The target is a carrier domain-containing protein from Streptomyces.

Target sequence: MESEVEAVAARVVGIVGEVLGERDVPVGEHFQDLGGSSLQAIRICARVRKELGVKAAPEALFESDTVGEFSAALARAVDRA

Starting binder sequence: VDEIIDRAWDAILDLEEELEERGLSDEERKRRIAPTAEYYYREFMRALERLGPPAMTETARSFLRFLLRFFASVQ

Folding the sequences together gives this model.
């Protein structure tokens, strides 16, 4: 359970980095502070759904305190599915 | 209201997947996504008008904030 949740959260962070063009996403930062746009949030959620089968709302990236929180919340949602 | 939000994201994310495969610029992606976002914005506002203030949940407010942010970025 822990390693599966950790792996999902890490992949979500990886997707965020790929869309933003950042190799090492500072997970303690807010998405907007990293320069994240609404358009990038849409792309991130589309990729997350396609790769992981998790339906994430793009507004959650802006409403979460950090990228790490967004990713962890999605990982927990997958685990409960 | 929640059903409209759910359908909006399904439609928008489906469209984004198609646009990513085509390699379009950010400006073209905005232009292609905007009509769909506008359609669901209108449906969302109609539902709120019909249902009244209790339908403006936190989820609905978050959705509205995102759409307004998106529309601002198109201009």
């Amino acid at each position: 359970m822990e390693s599966e949740v950790e792996a999902v959260a890490a992949r979500v962070v990886g997707i965020v980095g790929e869309v933003l063009g950042e190799r090492d996403v500072p997970v303690g930062e807010h998405f907007q502070d990293l320069g994240g746009s609404s358009l990038q949030a849409i792309r991130i959620c589309a990729r997350v759904r396609k790769e992981l089968g998790v339906k994430a709302a793009p507004e959650a990236l802006f409403e979460s305190d950090t990228v790490g929180e967004f990713s962890a919340a999605l990982a927990r949602a997958v685990d409960r599915a | 209201v929640d059903e409209i939000i759910d359908r909006a994201w399904d439609a928008i994310l489906d469209l984004e997947e198609e646009l990513e495969e085509r390699g379009l610029s950010d400006e073209e992606r905005k232009r292609r996504i905007a009509p769909t976002a506008e359609y669901y914005y209108r449906e969302f506002m109609r539902a709120l008008e019909r249902l009244g203030p209790p339908a403006m949940t936190e989820t609905a407010r978050s959705f509205l904030r995102f759409l307004l942010r998106f529309f601002a970025s198109v201009q």

All structures and changes in binding described here come from computation, not from measurement.

Trial 1 makes two mutations in the starting binder, which is the reference until a design surpasses it. Binder Lys30, in helix 2, rests against target Leu39, and binder Phe63, in helix 3, only grazes target Glu59. Is binding predicted to be worse or better with p.Lys30Pro and p.Phe63Tyr?

Prediction: Neither; it is about the same, and the reference stays. Pro30 still rests against Leu39, and Tyr63 remains at the fringe of Glu59. Proline can disrupt a helix, but this pair appears tolerated, perhaps because both positions keep their modest roles.

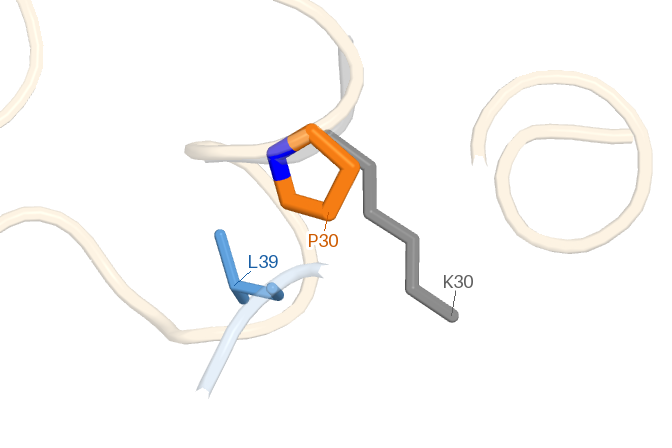
Binder mutation p.Lys30Pro beside target Leu39, with the old side chain in gray, the new one in orange and target residues in blue. The close-ups each come from a single predicted structure, whose polar contacts are dashed; the text follows the consensus of the predictions, so the two can differ.

Trial 2 concerns helix 1. Binder Asp14 forms a salt bridge with target Arg49, while binder Glu16 lies against target Ile42, Arg43 and Ala46 and pairs with the charge of Arg43. Assume p.Asp14Glu and p.Glu16Met are introduced. Is binding predicted to drop?

Prediction: No, it stays roughly level, and neither mutation is kept. Glu14 only brushes Arg49. Met16 cannot form a salt bridge, but it retains the packing of Glu16 and also reaches target Leu39. Extra nonpolar contact may offset the lost charge pairs, although the two mutations cannot be judged separately.

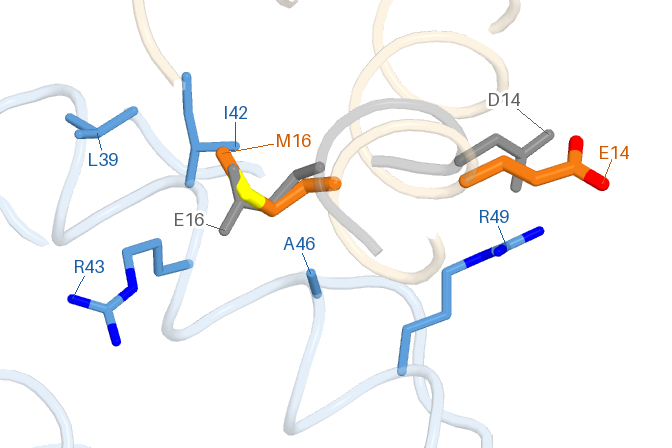
Binder mutations p.Glu16Met and p.Asp14Glu with target Leu39, Ile42, Arg43, Ala46 and Arg49.

In trial 3, the position is binder Leu13, in helix 1, which sits against target Ile42, Cys45, Ala46 and Arg49. Is it true that p.Leu13Phe would leave predicted binding unaffected?

Prediction: No, binding rises, and this design becomes the reference. Phe13 keeps Cys45, Ala46 and Arg49 and, while losing Ile42 in this model, extends to target Lys55 and Pro58. The larger ring probably fills the space between the target helix and the neighboring loop more completely, meeting both nonpolar residues and the hydrocarbon stems of charged ones.

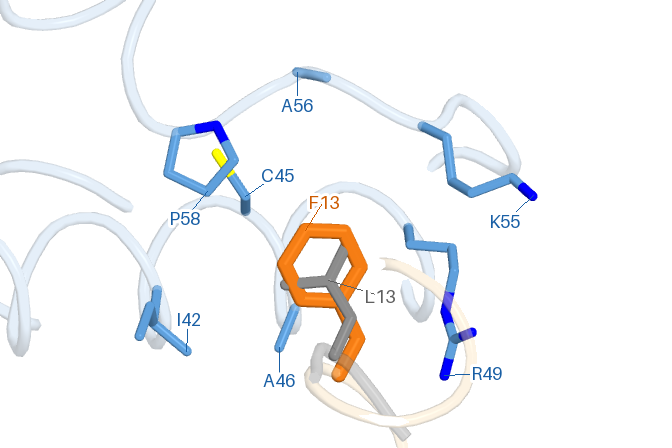
Binder mutation p.Leu13Phe among target Ile42, Cys45, Ala46, Arg49, Lys55 and Pro58.

Trial 4 combines p.Lys30Glu, which reverses the binder charge next to target Leu39, with p.Phe70Leu in helix 3, where the binder's ring covers target Ser38 and Ile42. Suppose you are deciding whether to order this variant. Is it expected to bind better or worse than the reference?

Prediction: Worse, so both mutations are dropped. Glu30 still touches Leu39, and Leu70 meets Ser38, Leu39 and Ile42, but binder Asp26 and Arg29 no longer lean on Leu39. Leucine may cover this patch less well than a broad ring, though the charge reversal could equally be responsible.

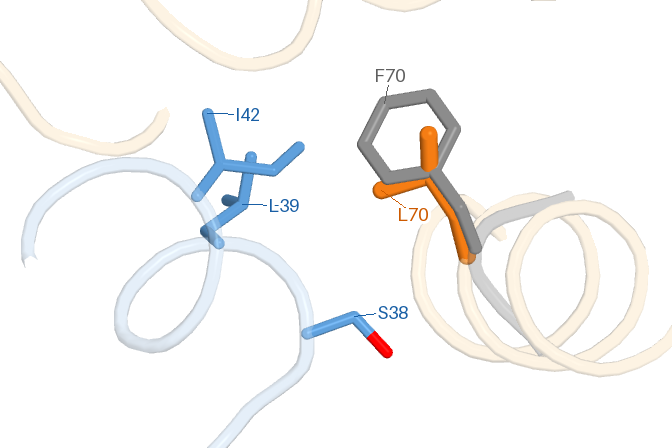
Binder mutation p.Phe70Leu with target Ser38, Leu39 and Ile42.

Trial 5 turns to binder Leu19, in helix 1, which has no lasting contact with the target. Is predicted binding worse or better with p.Leu19Pro?

Prediction: Worse, and the reference is retained. Pro19 makes no lasting contact either, but nearby binder Glu17 and Glu20 lose their packing against target Lys50 and Arg43, respectively. Proline lacks the backbone hydrogen that a helix needs for hydrogen bonding, so it plausibly distorts the stretch that presents these glutamates.

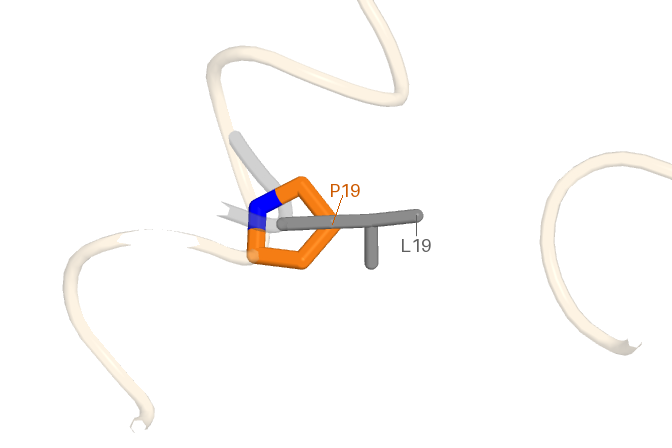
Binder mutation p.Leu19Pro, with no target residue near enough to be drawn.

Trial 6 alters two acidic residues of binder helix 1. Asp14 pairs with target Arg49, and Glu20 lies along target Arg43 and forms a salt bridge with Arg47. Assume p.Asp14Lys and p.Glu20Ala are introduced. Is binding predicted to drop?

Prediction: Yes, it drops, and the pair is discarded. Lys14 has no stable target contact, Ala20 scarcely reaches Arg43, and binder Asp10 also loses its salt bridge with target Lys55. This face of the target is rich in positive charge, so removing acids and adding a lysine probably spoils the electrostatic match. Each mutation's share is unknown.

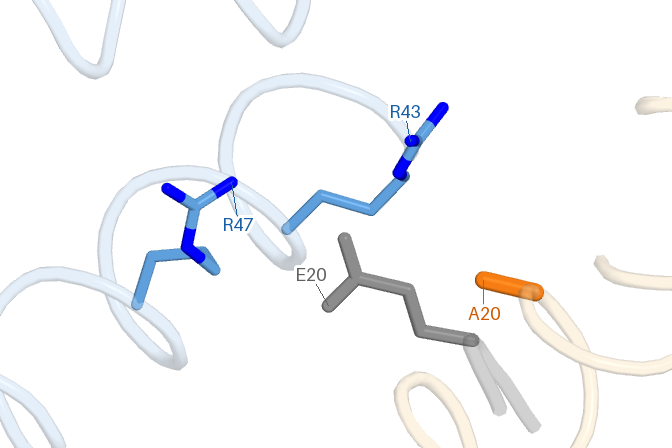
Binder mutation p.Glu20Ala with target Arg43 and Arg47.

Trial 7 returns to binder Phe70, the ring over target Ser38 and Ile42. Is it true that p.Phe70Asn would leave predicted binding unaffected?

Prediction: No, binding falls sharply, and Phe70 stays. Asn70 touches Ser38 and makes a hydrogen bond to it, but no longer reaches Ile42, and neighboring binder Arg69 loses its packing on Ser38. A hydrogen bond that water could also supply is apparently poor compensation for losing a large nonpolar contact. This fits the idea that the smaller Leu70 contributed to the decline in trial 4.

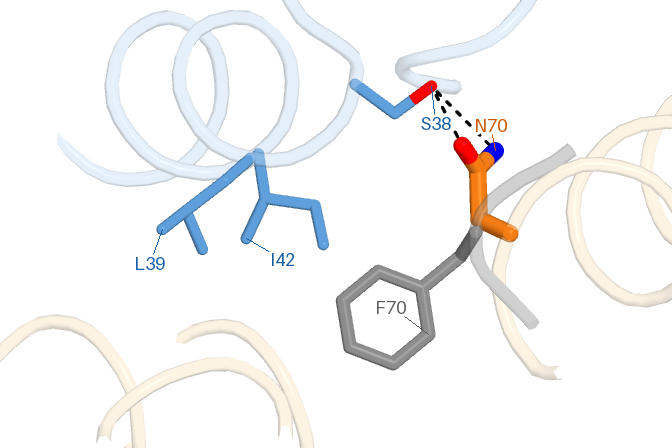
Binder mutation p.Phe70Asn beside target Ser38, Leu39 and Ile42.

Trial 8 introduces p.Arg7Ala in binder helix 1 and p.Ala47Glu in binder helix 2. Neither original residue is in regular contact with the target. If you order this variant, should you expect it to bind better or worse than the reference?

Prediction: Better. It becomes the reference, carrying both mutations along with Phe13. Neither new residue engages the target, although binder Phe13 now reaches target Ile42 and binder Asp26 pairs with target Arg43. Those shifts also appear in variants that fare worse, so the contacts do not explain the gain. Both mutations make the binder more negative, which may suit the target's basic face, but neither is tested alone.

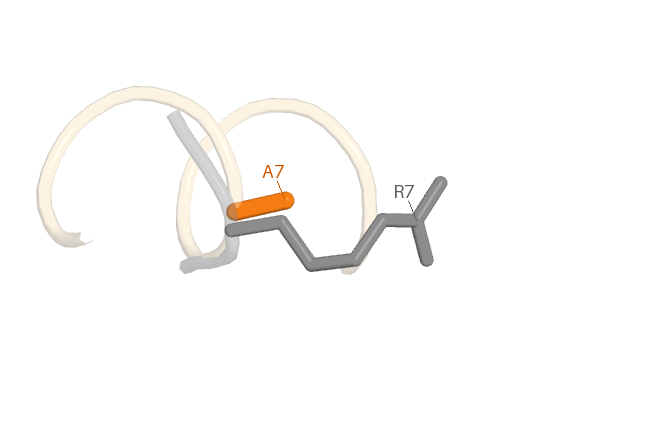
Binder mutation p.Arg7Ala, with no target residue close enough to show.

Trial 9 revisits binder Glu16, which lies against target Ile42, Arg43 and Ala46 and forms a salt bridge with Arg43. It also changes binder Ala34, in helix 2, which makes no sustained target contact. Is predicted binding worse or better with p.Glu16His and p.Ala34Lys?

Prediction: Worse, and neither is adopted. His16 keeps Ile42 and Arg43 but loses Ala46 and the salt bridge, while Lys34 stays clear of the target. The losses at position 16 offer a likely reason, though the added positive charge could also matter.

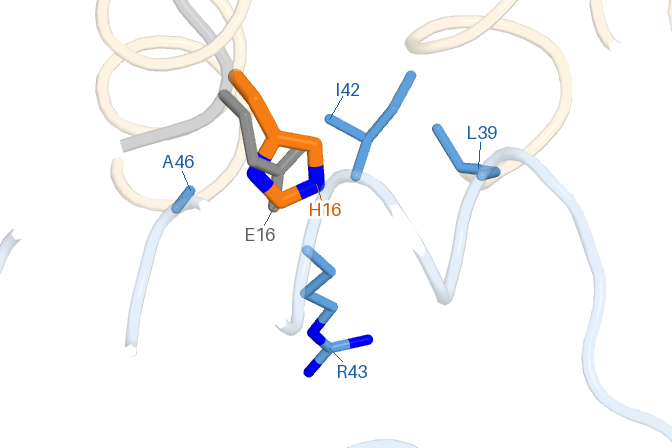
Binder mutation p.Glu16His with target Leu39, Ile42, Arg43 and Ala46.

Trial 10 looks at binder Asp10, in helix 1, which forms salt bridges with target Arg49 and Lys55 and nestles against the latter. Assume p.Asp10Tyr is introduced. Is binding predicted to drop?

Prediction: Yes, by a large margin, so Asp10 stays. Tyr10 rests on Arg49 but cannot replace the salt bridges. Binder Trp9 also loses target Lys55 and Ala57, and binder Phe13 loses Lys55. The small acid seems to hold Lys55 where the neighboring rings can pack against it.

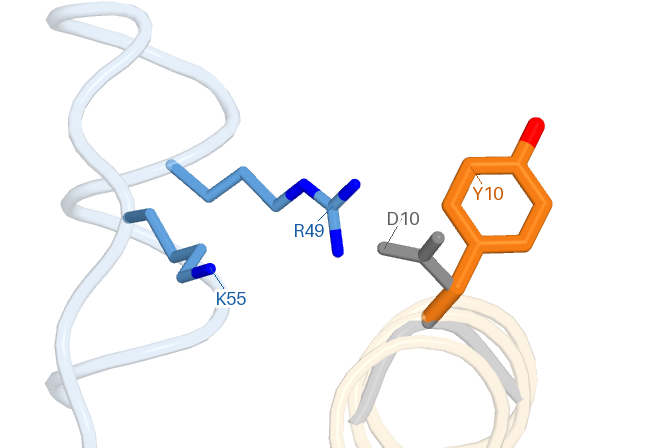
Binder mutation p.Asp10Tyr with target Arg49 and Lys55.

Trial 11 pairs p.Glu16His, at the binder position that meets target Ile42, Arg43 and Ala46, with p.Ser62Ala in helix 3. Binder Ser62 makes a hydrogen bond to target Glu63. Is it true that these mutations would leave predicted binding unaffected?

Prediction: No, binding drops, and the reference holds. His16 again lacks Ala46 and the salt bridge to Arg43, and binder Glu20 loses its own bridge to that arginine. Ala62 trades the hydrogen bond for packing against target Glu59 and Glu63. Suspicion falls on the histidine shared with trial 9, but this pair cannot establish the cause.

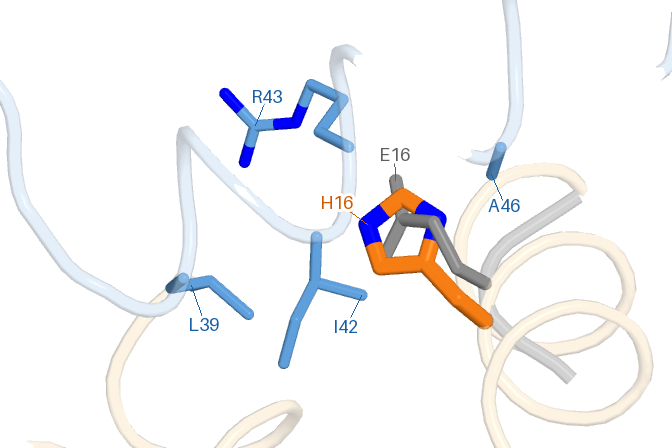
Binder mutation p.Glu16His next to target Leu39, Ile42, Arg43 and Ala46.

Trial 12 combines p.Glu16His, replacing the same binder partner of target Arg43, with p.Phe71Met. Binder Phe71, in helix 3, has no persistent target contact. Would an order for this variant be expected to yield a better or worse binder than the reference?

Prediction: Worse, and both mutations are set aside. Met71 remains off the interface, and His16 again touches only Ile42 and Arg43, without a salt bridge. The histidine is the likelier cause, though an effect of Met71 on the binder's own packing cannot be excluded.

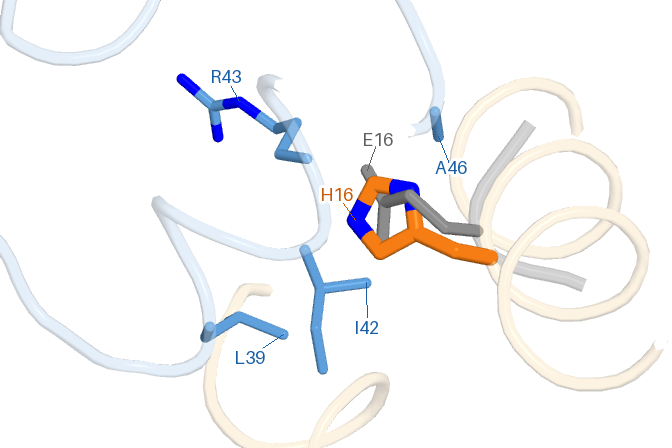
Binder mutation p.Glu16His facing target Leu39, Ile42, Arg43 and Ala46.

Trial 13 changes only binder Ser62, the hydrogen bond partner of target Glu63. Is predicted binding worse or better with p.Ser62Ala?

Prediction: Neither; it is essentially unchanged, so the reference keeps its serine. Ala62 sits against target Glu59 and Glu63, while binder Trp9 exchanges target Lys55 and Ala57 for Ile42 and Glu59. The serine's hydrogen bond appears dispensable, perhaps because the new contacts compensate. This also points to His16 as the problem in trial 11.

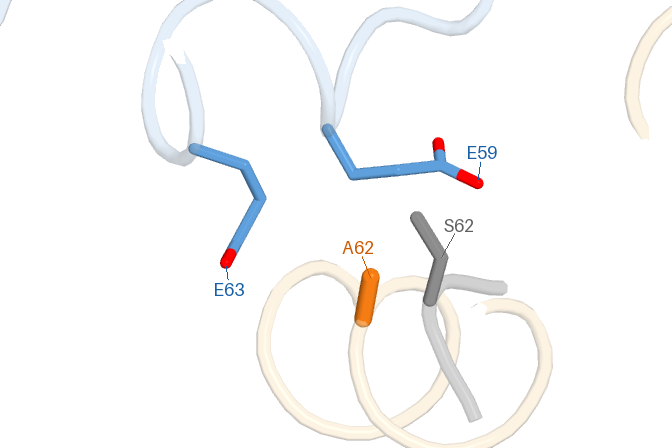
Binder mutation p.Ser62Ala with target Glu59 and Glu63.

Trial 14 moves to binder Asp26, in helix 2, which touches target Leu39 and forms a salt bridge with target Arg43. Assume p.Asp26Tyr is introduced. Is binding predicted to drop?

Prediction: Yes, it drops, and Asp26 is retained. Tyr26 keeps Leu39 and gains a hydrogen bond to target Ser37, but the salt bridge is gone. Negative charge near Arg43 seems to be worth more here than the new bond.

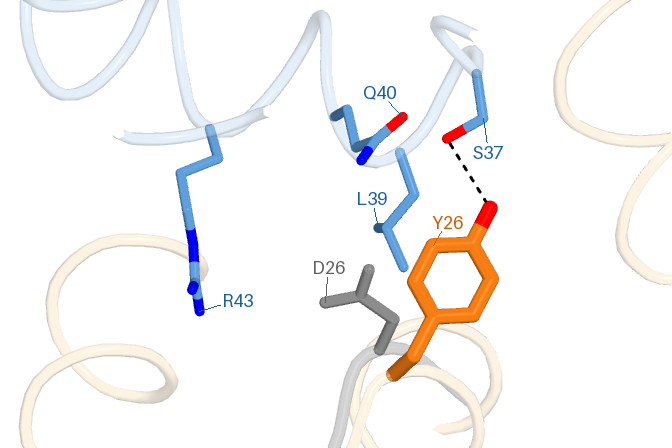
Binder mutation p.Asp26Tyr with target Ser37, Leu39, Gln40 and Arg43.

Trial 15 isolates binder Glu16, with its packing on target Ile42, Arg43 and Ala46 and its salt bridge to Arg43. Is it true that p.Glu16His alone would leave predicted binding unaffected?

Prediction: No, binding drops, and Glu16 stays. His16 loses Ala46 and the salt bridge, and across the interface binder Arg65 no longer pairs with target Glu59. Histidine is thus enough to cause a decline without its earlier companions. Uncharged Met16 is tolerated alongside Glu14 in trial 2, so charge may be only part of the reason: methionine keeps Ala46 and adds Leu39, whereas histidine does neither.

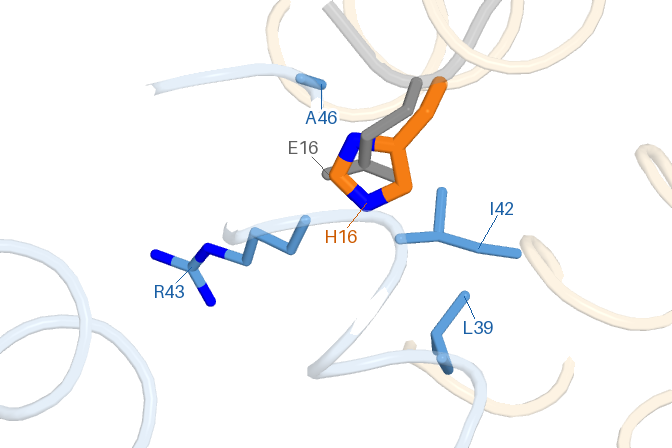
Binder mutation p.Glu16His among target Leu39, Ile42, Arg43 and Ala46.

Trial 16 examines binder Phe13, which in the reference contacts target Ile42, Cys45, Ala46, Arg49, Lys55 and Pro58. You are considering an order for the p.Phe13Met variant. Is it expected to bind better or worse than the reference?

Prediction: Worse, so Phe13 remains. Met13 keeps Cys45, Ala46, Arg49 and Pro58 but misses Ile42 and Lys55. Binder Asp6 also loses its salt bridge to Lys55, and binder Trp9 and Asp10 stop packing against it. Like the original leucine, methionine is nonpolar but fails to reach this lysine, suggesting that the breadth of the ring matters.

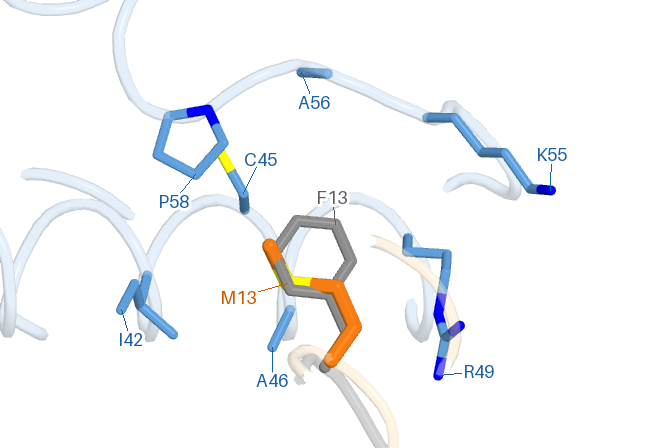
Binder mutation p.Phe13Met with target Ile42, Cys45, Ala46, Arg49, Lys55 and Pro58.

Trial 17 comes back to binder Asp10, the salt bridge partner of target Arg49 and Lys55. Is predicted binding worse or better with p.Asp10Trp?

Prediction: Worse, and the reference stands. Trp10 only skims Arg49 and forms no salt bridge. As with tyrosine, binder Trp9 loses target Lys55 and Ala57, and binder Phe13 loses Lys55. Both results suggest that a bulky neutral ring cannot stand in for this acid, although the contacts do not show why tyrosine costs more.

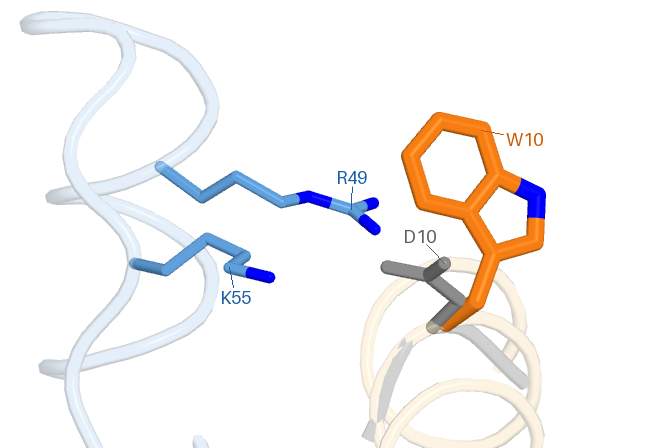
Binder mutation p.Asp10Trp beside target Arg49 and Lys55.

The best design overall is the one from trial 8, which carries p.Arg7Ala, p.Leu13Phe and p.Ala47Glu. It is predicted to bind better than the starting design, and its interface is modelled with confidence.

Final binder sequence: VDEIIDAAWDAIFDLEEELEERGLSDEERKRRIAPTAEYYYREFMRELERLGPPAMTETARSFLRFLLRFFASVQ

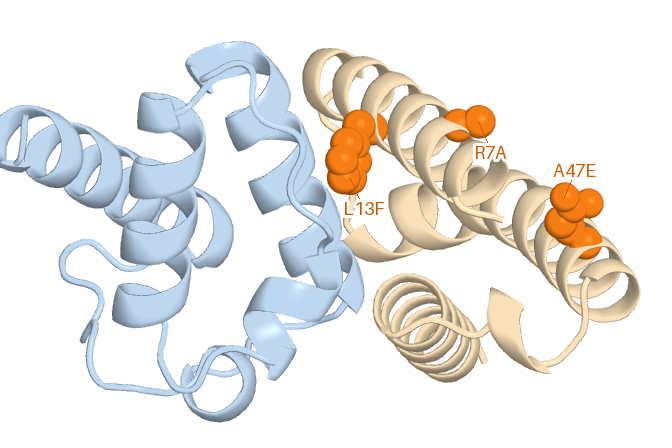
The whole final complex, with the target in pale blue, the binder in pale orange and the side chains that differ from the start as orange spheres.

Against this target, the predictions favor aromatic packing bordered by acidic side chains. Phenylalanine suits binder position 13, spanning the surface from target Ile42 and Ala46 to Lys55 and Pro58, and position 70, covering target Ser38 and Ile42. Binder Trp9 and Phe66 also pack around target Pro58, though neither is varied here.

Around these rings, the predictions favor acids facing the target's basic residues: binder Asp10 with Arg49 and Lys55, and binder Glu16 and Asp26 with Arg43. Paired mutations give more tentative support to acids at binder positions 14 and 20, facing target Arg49 and Arg47, and to a more negative binder overall. Binder position 62 accepts serine or alanine, and position 16 may accept methionine.

The computed results argue against aromatic replacements for binder Asp10 or Asp26, histidine at position 16, smaller side chains at 13 or 70, and proline at 19 in helix 1. At positions 26 and 70, a new hydrogen bond is not predicted to repay the salt bridge or nonpolar packing it replaces.